The target is demethylmenaquinone methyltransferase from Bacteroidota.

Target sequence: MKSNTVTPYKNRLSKKEQVAGMFNHIAPRYDFLNHFLSLGIDRVWRRKVVKKLKENPPERMLDVACGTGDLAIATAKRIPDIKIDAVDIAAVMLERAGAKIDRRNLGFNVHLNIGDAEDLQFPDERFNAVTSAFGVRNFEDLEKGLSEMYRVLKKDGSIIILEFSQPRKGLFAMLFKLYFNAILPFIGRVFSGNNRAYAYLPESVNAFPERENFVKLLEQSGFKNSYFKTFTFGVACMYYGKK

Starting nanobody, numbered sequentially along the chain: EVQLVESGGGVVQPGGSLRLSCAASGFNYREIGSYWYRQAAGIERELIASITSKGRGSYVKSVKGRFTISRDNSENTMYLQMNSLRAEDTGLYYCAKLVIFYDDETGLPKGGGNYWGQGTLVTVSS

Predicted structure:
């Protein structure tokens, strides 16, 4: 997959090691910068994922590449008694997630794990739903990660993936490309001082097999009735599939 | 490297109490999650209690009000006080911790890990 050749630091370490190192380095500012640079719209996208989950509320959910826990927290606040395992390879991101869960008294609902999406520590057919928000573009082997998410889902369980995409045409697409590829990395560089880490975001999004191509990967991994919906003029997509 | 050792299990009559301990040892780490699990025969481990870095406990419905998780930082030990024990509480009890390791020379985070104890058996029977 061409996605696995796009790395944060472009050194000899594996993509997994580089991604974990990048998030550990930027984690102190990650929540602030992410929400600030997206103008808070990412919260709206996550709420739409939760709305989809509420159509058939899962008893057990796995949130893969959970970061600082925003989707797991949003879900736990809106689906009472849900049990969520949230997994990420970057330990410092999970530290921040723990603080957020503690402040919201959600420790009963959300259990944090360090783990590798491409070799999940959970048994076959454990979860009613598997989610990932803004994580799958970072996988070293996307097909192996999808196969693992398929394995841990129960029959008739659902996968929901939220990921950035590129608007396809029009004036908005042109302005988005300018913002995303030039302005956003420049602001990130000035604010944090680490321009290699912040240049990674547009590179990884550009390399990701979005929309129809990702739906094909879902179907190749065994998911059925797969589709996508675009949000915010095509800046993000929600992907859905059933086991 | 972190090592976890559980103790305090045993045989108790229904309605009785036990206090489990989880002693932790290791260097250059900070814990970001601490948990008690139990495993009944033929069933997968289930999370039953968690405690935050600030000492706040959370519990599954089946043990809420009967079990209390706590921590003594001076002894680096976590506890599970189990009261009003029932036959369905029988099982192997594990403590688990999610930790971050720091590089000795730089002081920066260099990774983390999930660590488990060996388990301590609790039997509730007449």
């Amino acid at each position: 997959m061409k996605s696995n050749t796009v790395t944060p630091y472009k050194n000899r370490l594996s993509k997994k090691e580089q991604v974990a190192g990048m998030f550990n380095h930027i984690a102190p500012r990650y929540d602030f910068l992410n929400h600030f640079l997206s103008l808070g719209i990412d919260r709206v996208w996550r709420r739409k994922v939760v709305k989809k989950l509420k159509e058939n509320p899962p008893e057990r959910m796995l949130d893969v590449a959970c970061g600082t826990g925003d989707l797991a927290i949003a879900t736990a606040k809106r689906i009472p008694d849900i049990k969520i395992d949230a997994v990420d390879i970057a330990a410092v991101m999970l530290e921040r997630a723990g603080a957020k869960i503690d402040r919201r008294n959600l420790g009963f609902n959300v259990h944090l794990n360090i783990g590798d999406a491409e070799d999940l520590q959970f048994p076959d057919e454990r979860f009613n739903a598997v989610t990932s928000a803004f994580g799958v573009r970072n996988f070293e082997d996307l097909e192996k990660g999808l196969s693992e998410m398929y394995r841990v889902l129960k029959k008739d369980g659902s996968i929901i993936i939220l990921e950035f995409s590129q608007p396809r045409k029009g004036l908005f697409a042109m302005l988005f490309k300018l913002y995303f590829n030039a302005i956003l990395p420049f602001i990130g560089r000035v604010f944090s001082g680490n321009n290699r880490a912040y240049a990674y975001l547009p590179e990884s999004v550009n390399a990701f097999p979005e929309r129809e191509n990702f739906v094909k990967l879902l179907e190749q991994s065994g998911f059925k009735n797969s589709y996508f919906k675009t949000f915010t003029f095509g800046v993000a997509c929600m992907y859905y599939g059933k086991k | 490297e972190v090592q976890l050792v559980e103790s305090g299990g045993g045989v108790v009559q229904p309605g009785g109490s036990l206090r489990l301990s989880c002693a932790a040892s290791g260097f250059n780490y900070r814990e970001i999650g601490s948990y008690w699990y139990r495993q009944a025969a033929g069933i997968e481990r289930e999370l039953i209690a968690s405690i935050t870095s600030k000492g706040r406990g959370s519990y599954v419905k089946s043990v809420k009000g009967r079990f209390t998780i706590s921590r003594d930082n001076s002894e680096n030990t976590m506890y599970l006080q189990m009261n009003s024990l029932r036959a369905e509480d029988t099982g192997l009890y594990y403590c688990a911790k999610l930790v971050i390791f720091y590089d000795d020379e730089t002081g920066l985070p260099k990774g983390g890990g999930n660590y488990w104890g060996q388990g301590t058996l609790v039997t509730v029977s007449s």

All structures and effects on binding described here are predicted by computation, and none has been measured.

The first trial, Ser58→Thr + Ile100→Lys, is disfavored by the calculation. In the starting design, which remains the parent, Ser58 of CDR2 rests against target Phe108 and Ile100 of CDR3 against target Ala91. The variant cannot be placed reliably on the target. A charged lysine plausibly suits the nonpolar alanine less well than isoleucine does, although the added methyl group at position 58 may also contribute.

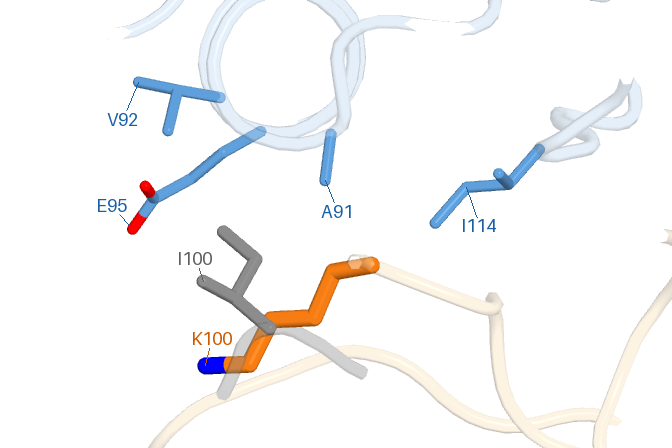
Ile100→Lys, overlaid on the parent's pose near target Ala91, Val92 and Glu95, with the old side chain gray, the new one orange and target residues blue. Only one of the repeated predictions is pictured each time, with dashes for its possible hydrogen bonds; the discussion ignores those that don't recur across predictions.

With Arg30→Tyr + Arg56→Phe, the modelled interface deteriorates. The parent's Arg30, in CDR1, forms a salt bridge with target Glu95, while Arg56, in CDR2, lies against target Asn105. The variant has no dependable pose, but neither aromatic ring can supply a positive charge, a likely drawback on a helix bearing target Glu95 and Asp102.

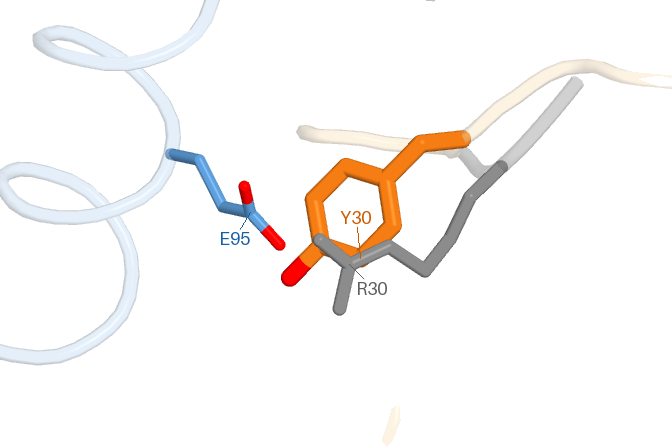
Arg30→Tyr, overlaid on the parent's pose beside target Glu95.

Tyr35→Met + Lys54→His is predicted to be deleterious. Tyr35 of CDR1 packs against target His111 in the parent, whereas Lys54 of CDR2 only grazes target Asp102. The new contacts are uncertain. Exchanging a flat ring for a flexible chain beside the histidine seems the likelier cause, but the trial does not separate the substitutions.

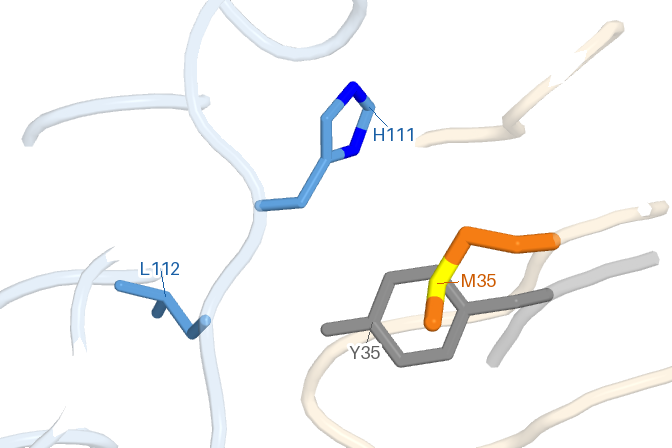
Tyr35→Met, shown with target His111 and Leu112.

Thr52→Ser + Ser58→Tyr, both in CDR2, is favored by the calculation and gives the new parent. Ser52 retains the hydroxyl of threonine, along with its hydrogen bond and packing to target Asp102. Where Ser58 meets only target Phe108, Tyr58 spreads across target Asn105, Gly107 and Phe108 and hydrogen-bonds to the side chain and backbone of Asp102. Tyrosine appears well suited to this junction of helix and loop, offering a broad face and a polar tip, though its contribution is not isolated from that of Ser52.

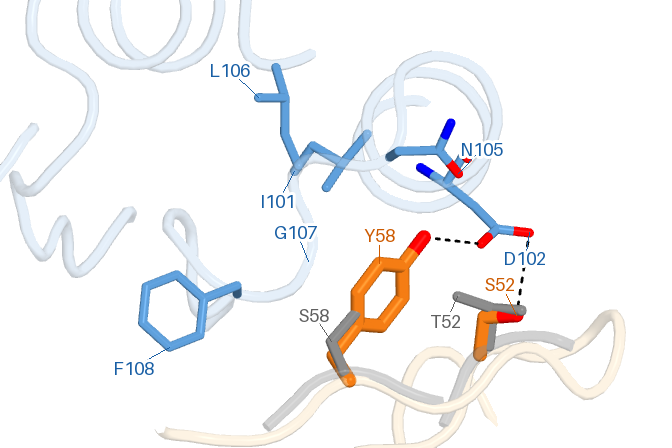
Thr52→Ser + Ser58→Tyr, shown with target Asp102, Asn105, Gly107 and Phe108.

The modelled interface deteriorates sharply with Arg30→Tyr + Leu98→Tyr. In the parent, Leu98 of CDR3 sits against the target strand at Leu112, Asn113 and Ile114, and Arg30 pairs with target Glu95. No reliable arrangement emerges for the variant. Beyond the loss of charge at position 30, a larger, more polar side chain at 98 may fit poorly against this mostly aliphatic patch.

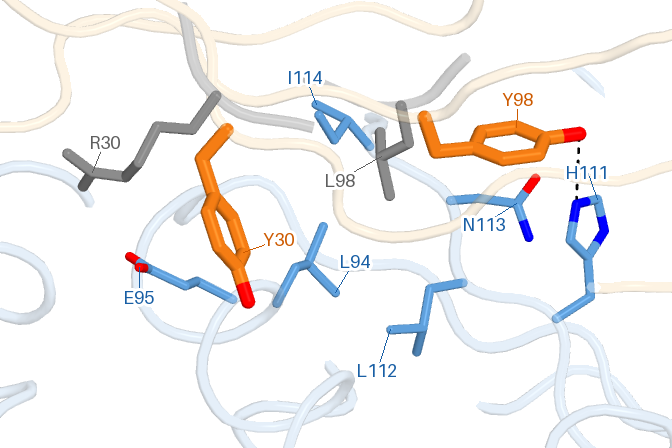
Arg30→Tyr + Leu98→Tyr, shown with target Leu94, Glu95, Leu112 and Ile114.

Ser52→Gly + Tyr58→Pro is predicted to be strongly deleterious. Lacking a hydroxyl, Gly52 gives up the hydrogen bond to target Asp102 and hardly reaches it. Pro58 still meets target Gly107 and Phe108 but loses the tyrosine's bonds to Asp102 and its packing on Asn105. The binder's Arg56 also loses the salt bridge and backbone hydrogen bond it makes to Asp102 in the parent. A new bond from binder Ser53 to that aspartate apparently cannot replace the dismantled network.

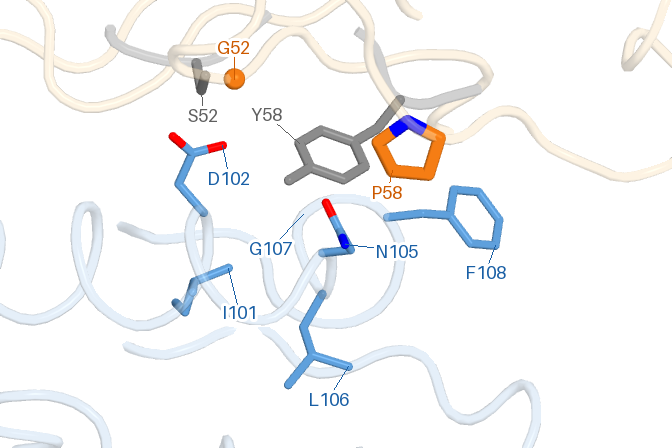
Ser52→Gly + Tyr58→Pro, shown with target Asp102, Asn105, Gly107 and Phe108.

Arg30→His + Ser52→His is heavily disfavored by the calculation. His30, shorter than arginine and mostly uncharged, makes no lasting contact, so the salt bridge to target Glu95 disappears. His52 preserves the hydrogen bond and packing to target Asp102, and binder Ser53 gains a bond there. However, binder Arg56 loses its links to that aspartate, and Tyr58 its bond to the carboxylate. The imidazole may keep its own contact at the expense of its neighbors.

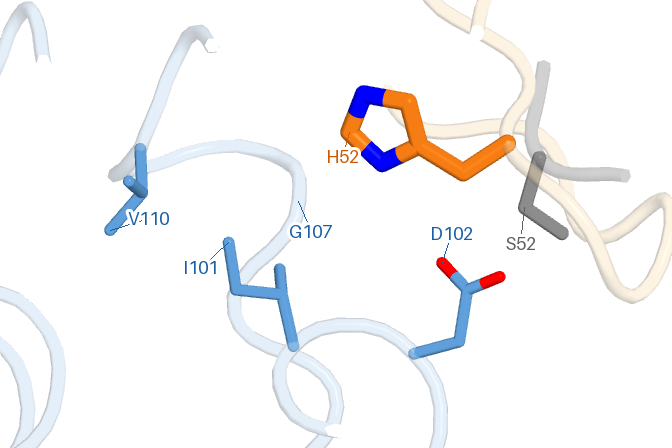
Ser52→His, shown with target Ile101, Asp102, Gly107 and Val110.

For Tyr35→Asn + Ser52→Arg, the predicted effect is deleterious. The short Asn35 loses the tyrosine's packing on target His111 and finds no steady partner. Arg52 replaces the serine's hydrogen bond with a salt bridge to target Asp102 and reaches the backbone of target Val110, but binder Arg56 loses its own salt bridge to Asp102. The ion pair thus changes hands, which may leave little to offset the missing ring.

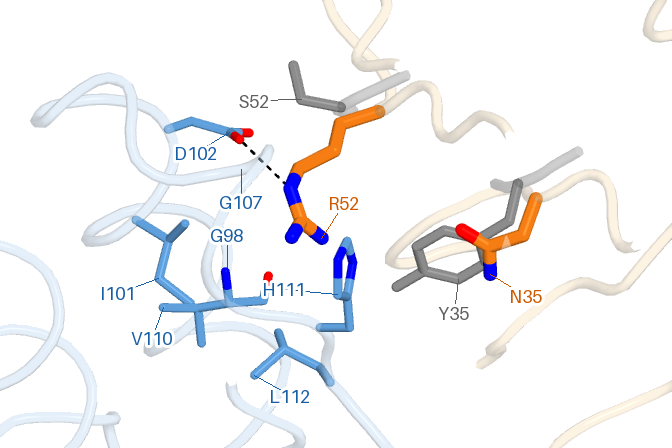
Tyr35→Asn + Ser52→Arg, shown with target Asp102, Val110 and His111.

Ile32→Tyr + Tyr35→Ile makes the modelled interface deteriorate severely. In the parent's CDR1, Ile32 lies on the target helix at Leu94 and Glu95, and Tyr35 on the strand at His111. The swap preserves composition yet leaves no well-defined complex. Shape probably matters here, with a compact branched group suiting the helix and a ring suiting the histidine, although either substitution could dominate.

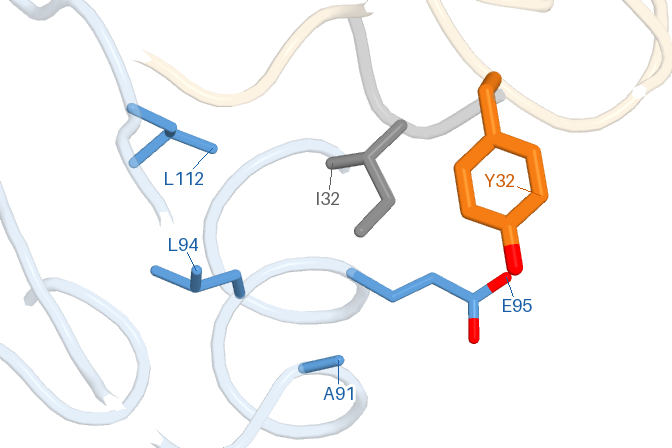
Ile32→Tyr, overlaid on the parent's pose near target Ala91, Leu94, Glu95 and Leu112.

Arg56→Lys + Ile100→Val is predicted to be beneficial, and both substitutions are carried forward. Lys56 keeps the hydrogen bonds to target Asn105 and the backbone of Asp102, while packing against the aspartate replaces the arginine's salt bridge. Val100 stays on target Ala91 and touches Glu95 instead of Val92. These modest shifts do not clearly explain the gain, but they suggest that a salt bridge from position 56 is dispensable.

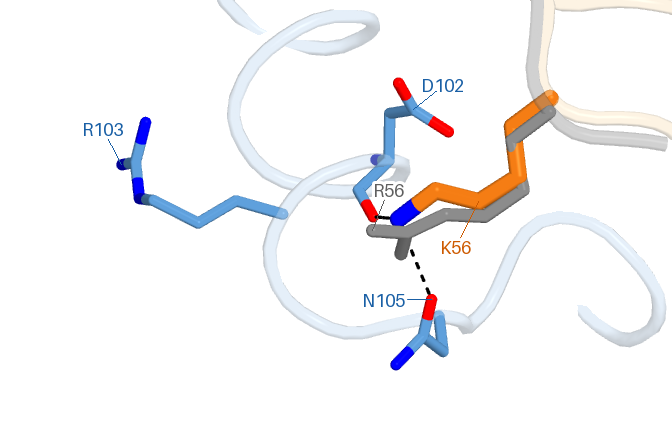
Arg56→Lys, shown with target Asp102, Arg103 and Asn105.

Ser52→Pro + Lys54→Arg is strongly disfavored by the calculation. Pro52 still touches target Asp102 but cannot donate the serine's hydrogen bond, and Arg54 remains as peripheral to that residue as the lysine. Binder Lys56 also loses its hold on Asp102, and Val100 its contact with target Glu95. The missing hydroxyl, perhaps with proline's constraint on the CDR2 backbone, is a plausible cause.

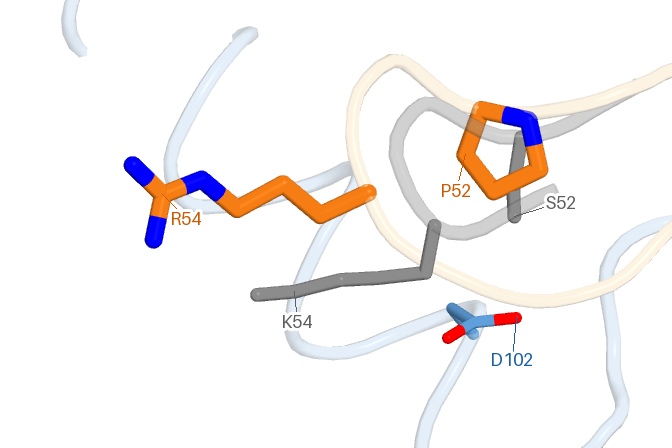
Ser52→Pro + Lys54→Arg, shown with target Asp102.

Val100→Ile + Tyr102→Leu, both in CDR3, is predicted to be neutral, and the parent is retained. Ile100 adds target Val92 to the valine's contacts with Ala91 and Glu95. Binder Leu102 loses the tyrosine's hydrogen bond to target Glu95 and has no persistent contact, while Lys56 loses its bond to the backbone of target Asp102. Extra packing may balance the lost polar contacts, or each change may matter little.

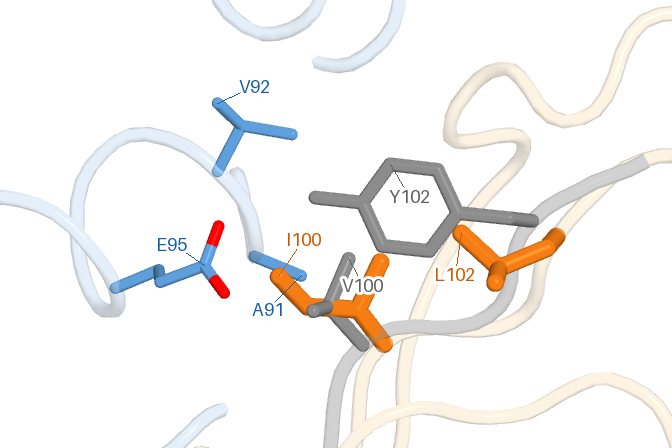
Val100→Ile + Tyr102→Leu, shown with target Ala91, Val92 and Glu95.

With Arg30→Lys + Gly113→Ser, the modelled interface deteriorates greatly. Lys30 maintains the salt bridge to target Glu95, and Ser113 in CDR3, like the glycine, only brushes target Ile114. Binder Lys56 loses its contacts with target Asp102, but the contacts at the substituted sites do not account for so large an effect. The geometry of arginine or the backbone freedom of glycine may be important.

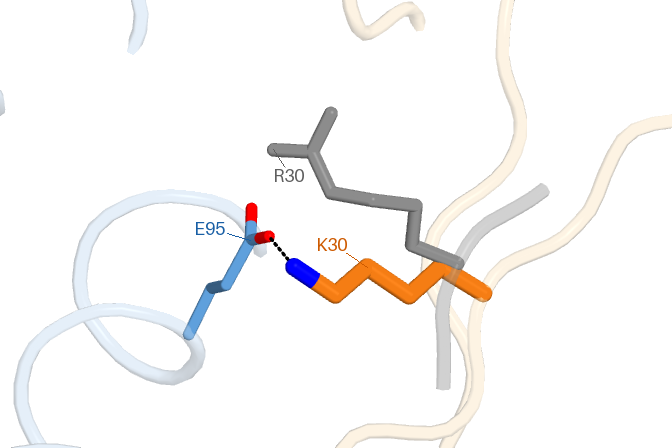
Arg30→Lys, shown with target Glu95.

Gly112→Met + Asn114→Tyr is predicted to be highly deleterious. In the parent's CDR3, Gly112 skims target Ala91 and Ile114, while Asn114 packs against that isoleucine and hydrogen-bonds to its backbone. The variant's placement is unresolved. Both substitutions add bulk where the loop approaches the target, so crowding and loss of the asparagine's amide are reasonable explanations.

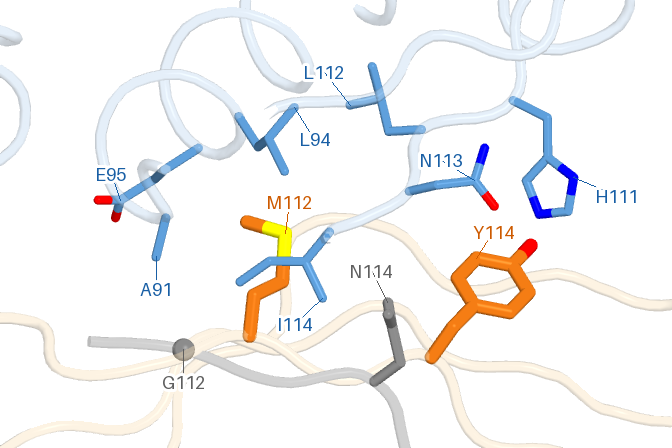
Gly112→Met + Asn114→Tyr, shown with target Ala91, Leu112, Asn113 and Ile114.

Leu98→Ala + Tyr102→Leu is disfavored by the calculation by a wide margin. The parent's Leu98 covers target Leu112, Asn113 and Ile114, and its Tyr102 bonds to target Glu95; the variant yields no trustworthy pose. Because Tyr102→Leu also occurs in a neutral pair, suspicion falls mainly on Ala98, whose methyl group is probably too small to cover the strand. Together with the earlier tyrosine variant, this suggests a preference for a medium-sized aliphatic side chain.

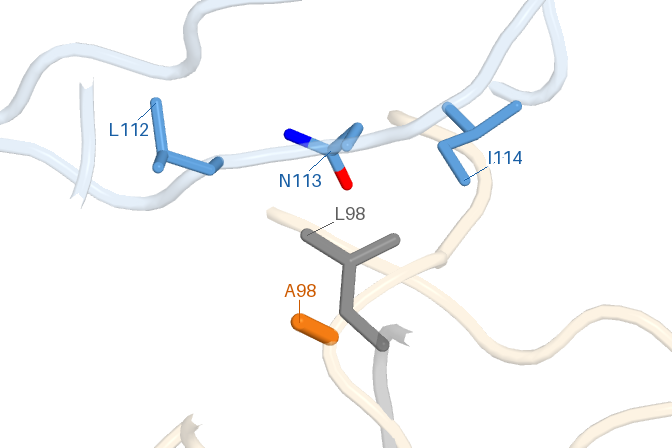
Leu98→Ala, overlaid on the parent's pose near target Leu112, Asn113 and Ile114.

With Gly33→Arg + Val100→Ile, the modelled interface improves, and both substitutions are kept. Gly33 in CDR1 has no stable contact, whereas Arg33 forms a salt bridge with target Asp102 and a hydrogen bond to the backbone of target Gly98. Ile100 keeps target Ala91 and trades Glu95 for Val92. Elsewhere, binder Tyr35 gains a bond to the backbone of target Leu112, and binder Leu47 leaves target His111. Packing on Asp102 passes from the binder's Ser52 and Lys56 to Tyr58. Arginine's reach from an unused position to the acidic helix is the likely benefit, though it is not tested alone.

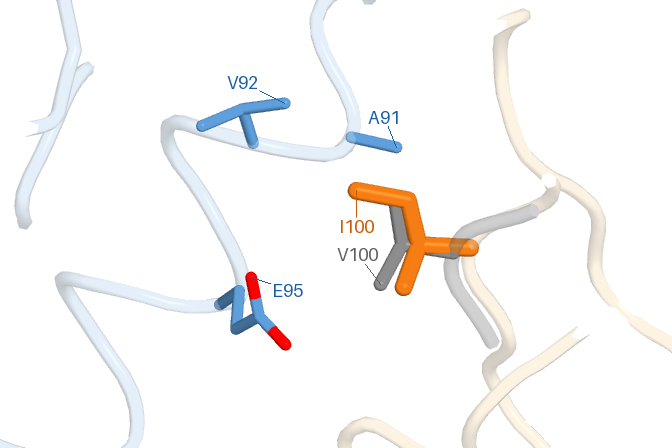
Val100→Ile, shown with target Ala91, Val92 and Glu95.

This variant is the best of the series and is strongly favored by the calculation over the start. Its net change is Gly33→Arg + Thr52→Ser + Arg56→Lys + Ser58→Tyr, position 100 having returned to isoleucine.

Final nanobody: EVQLVESGGGVVQPGGSLRLSCAASGFNYREIRSYWYRQAAGIERELIASISSKGKGYYVKSVKGRFTISRDNSENTMYLQMNSLRAEDTGLYYCAKLVIFYDDETGLPKGGGNYWGQGTLVTVSS

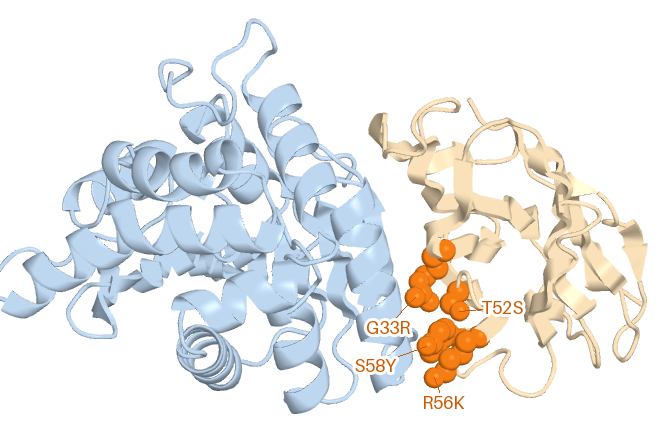
The final complex, with the target pale blue, the binder pale orange and side chains that differ from the start as orange spheres.

The predictions favor a binder that meets the target's acidic helix with positive charges and hydrogen-bond donors. Binder Arg30 pairs with target Glu95, while target Asp102 is surrounded by a long cation at 33, a small hydroxyl at 52, a lysine at 56 and a tyrosine at 58 whose ring also covers the adjoining loop.

Beside this polar network, they favor aliphatic side chains of moderate size: Ile32 and Leu98 against the patch formed by target Leu94, Leu112 and Ile114, and isoleucine or valine at 100 against target Ala91. Along the target strand, the preferred partners are Tyr35 at His111 and Asn114 at the backbone of Ile114. Binder Tyr37, Glu44 and Pro109 contact target His111, Arg126 and Val92, respectively, but are never varied.

Since every trial pairs substitutions, individual preferences remain inferences. On that basis, the predictions argue against replacing the binder's Arg30, even with lysine, removing the rings at 35 or 58, abandoning the small hydroxyl at 52, markedly resizing Leu98, placing a charge at 100, or adding bulk at 32 or at 112 to 114.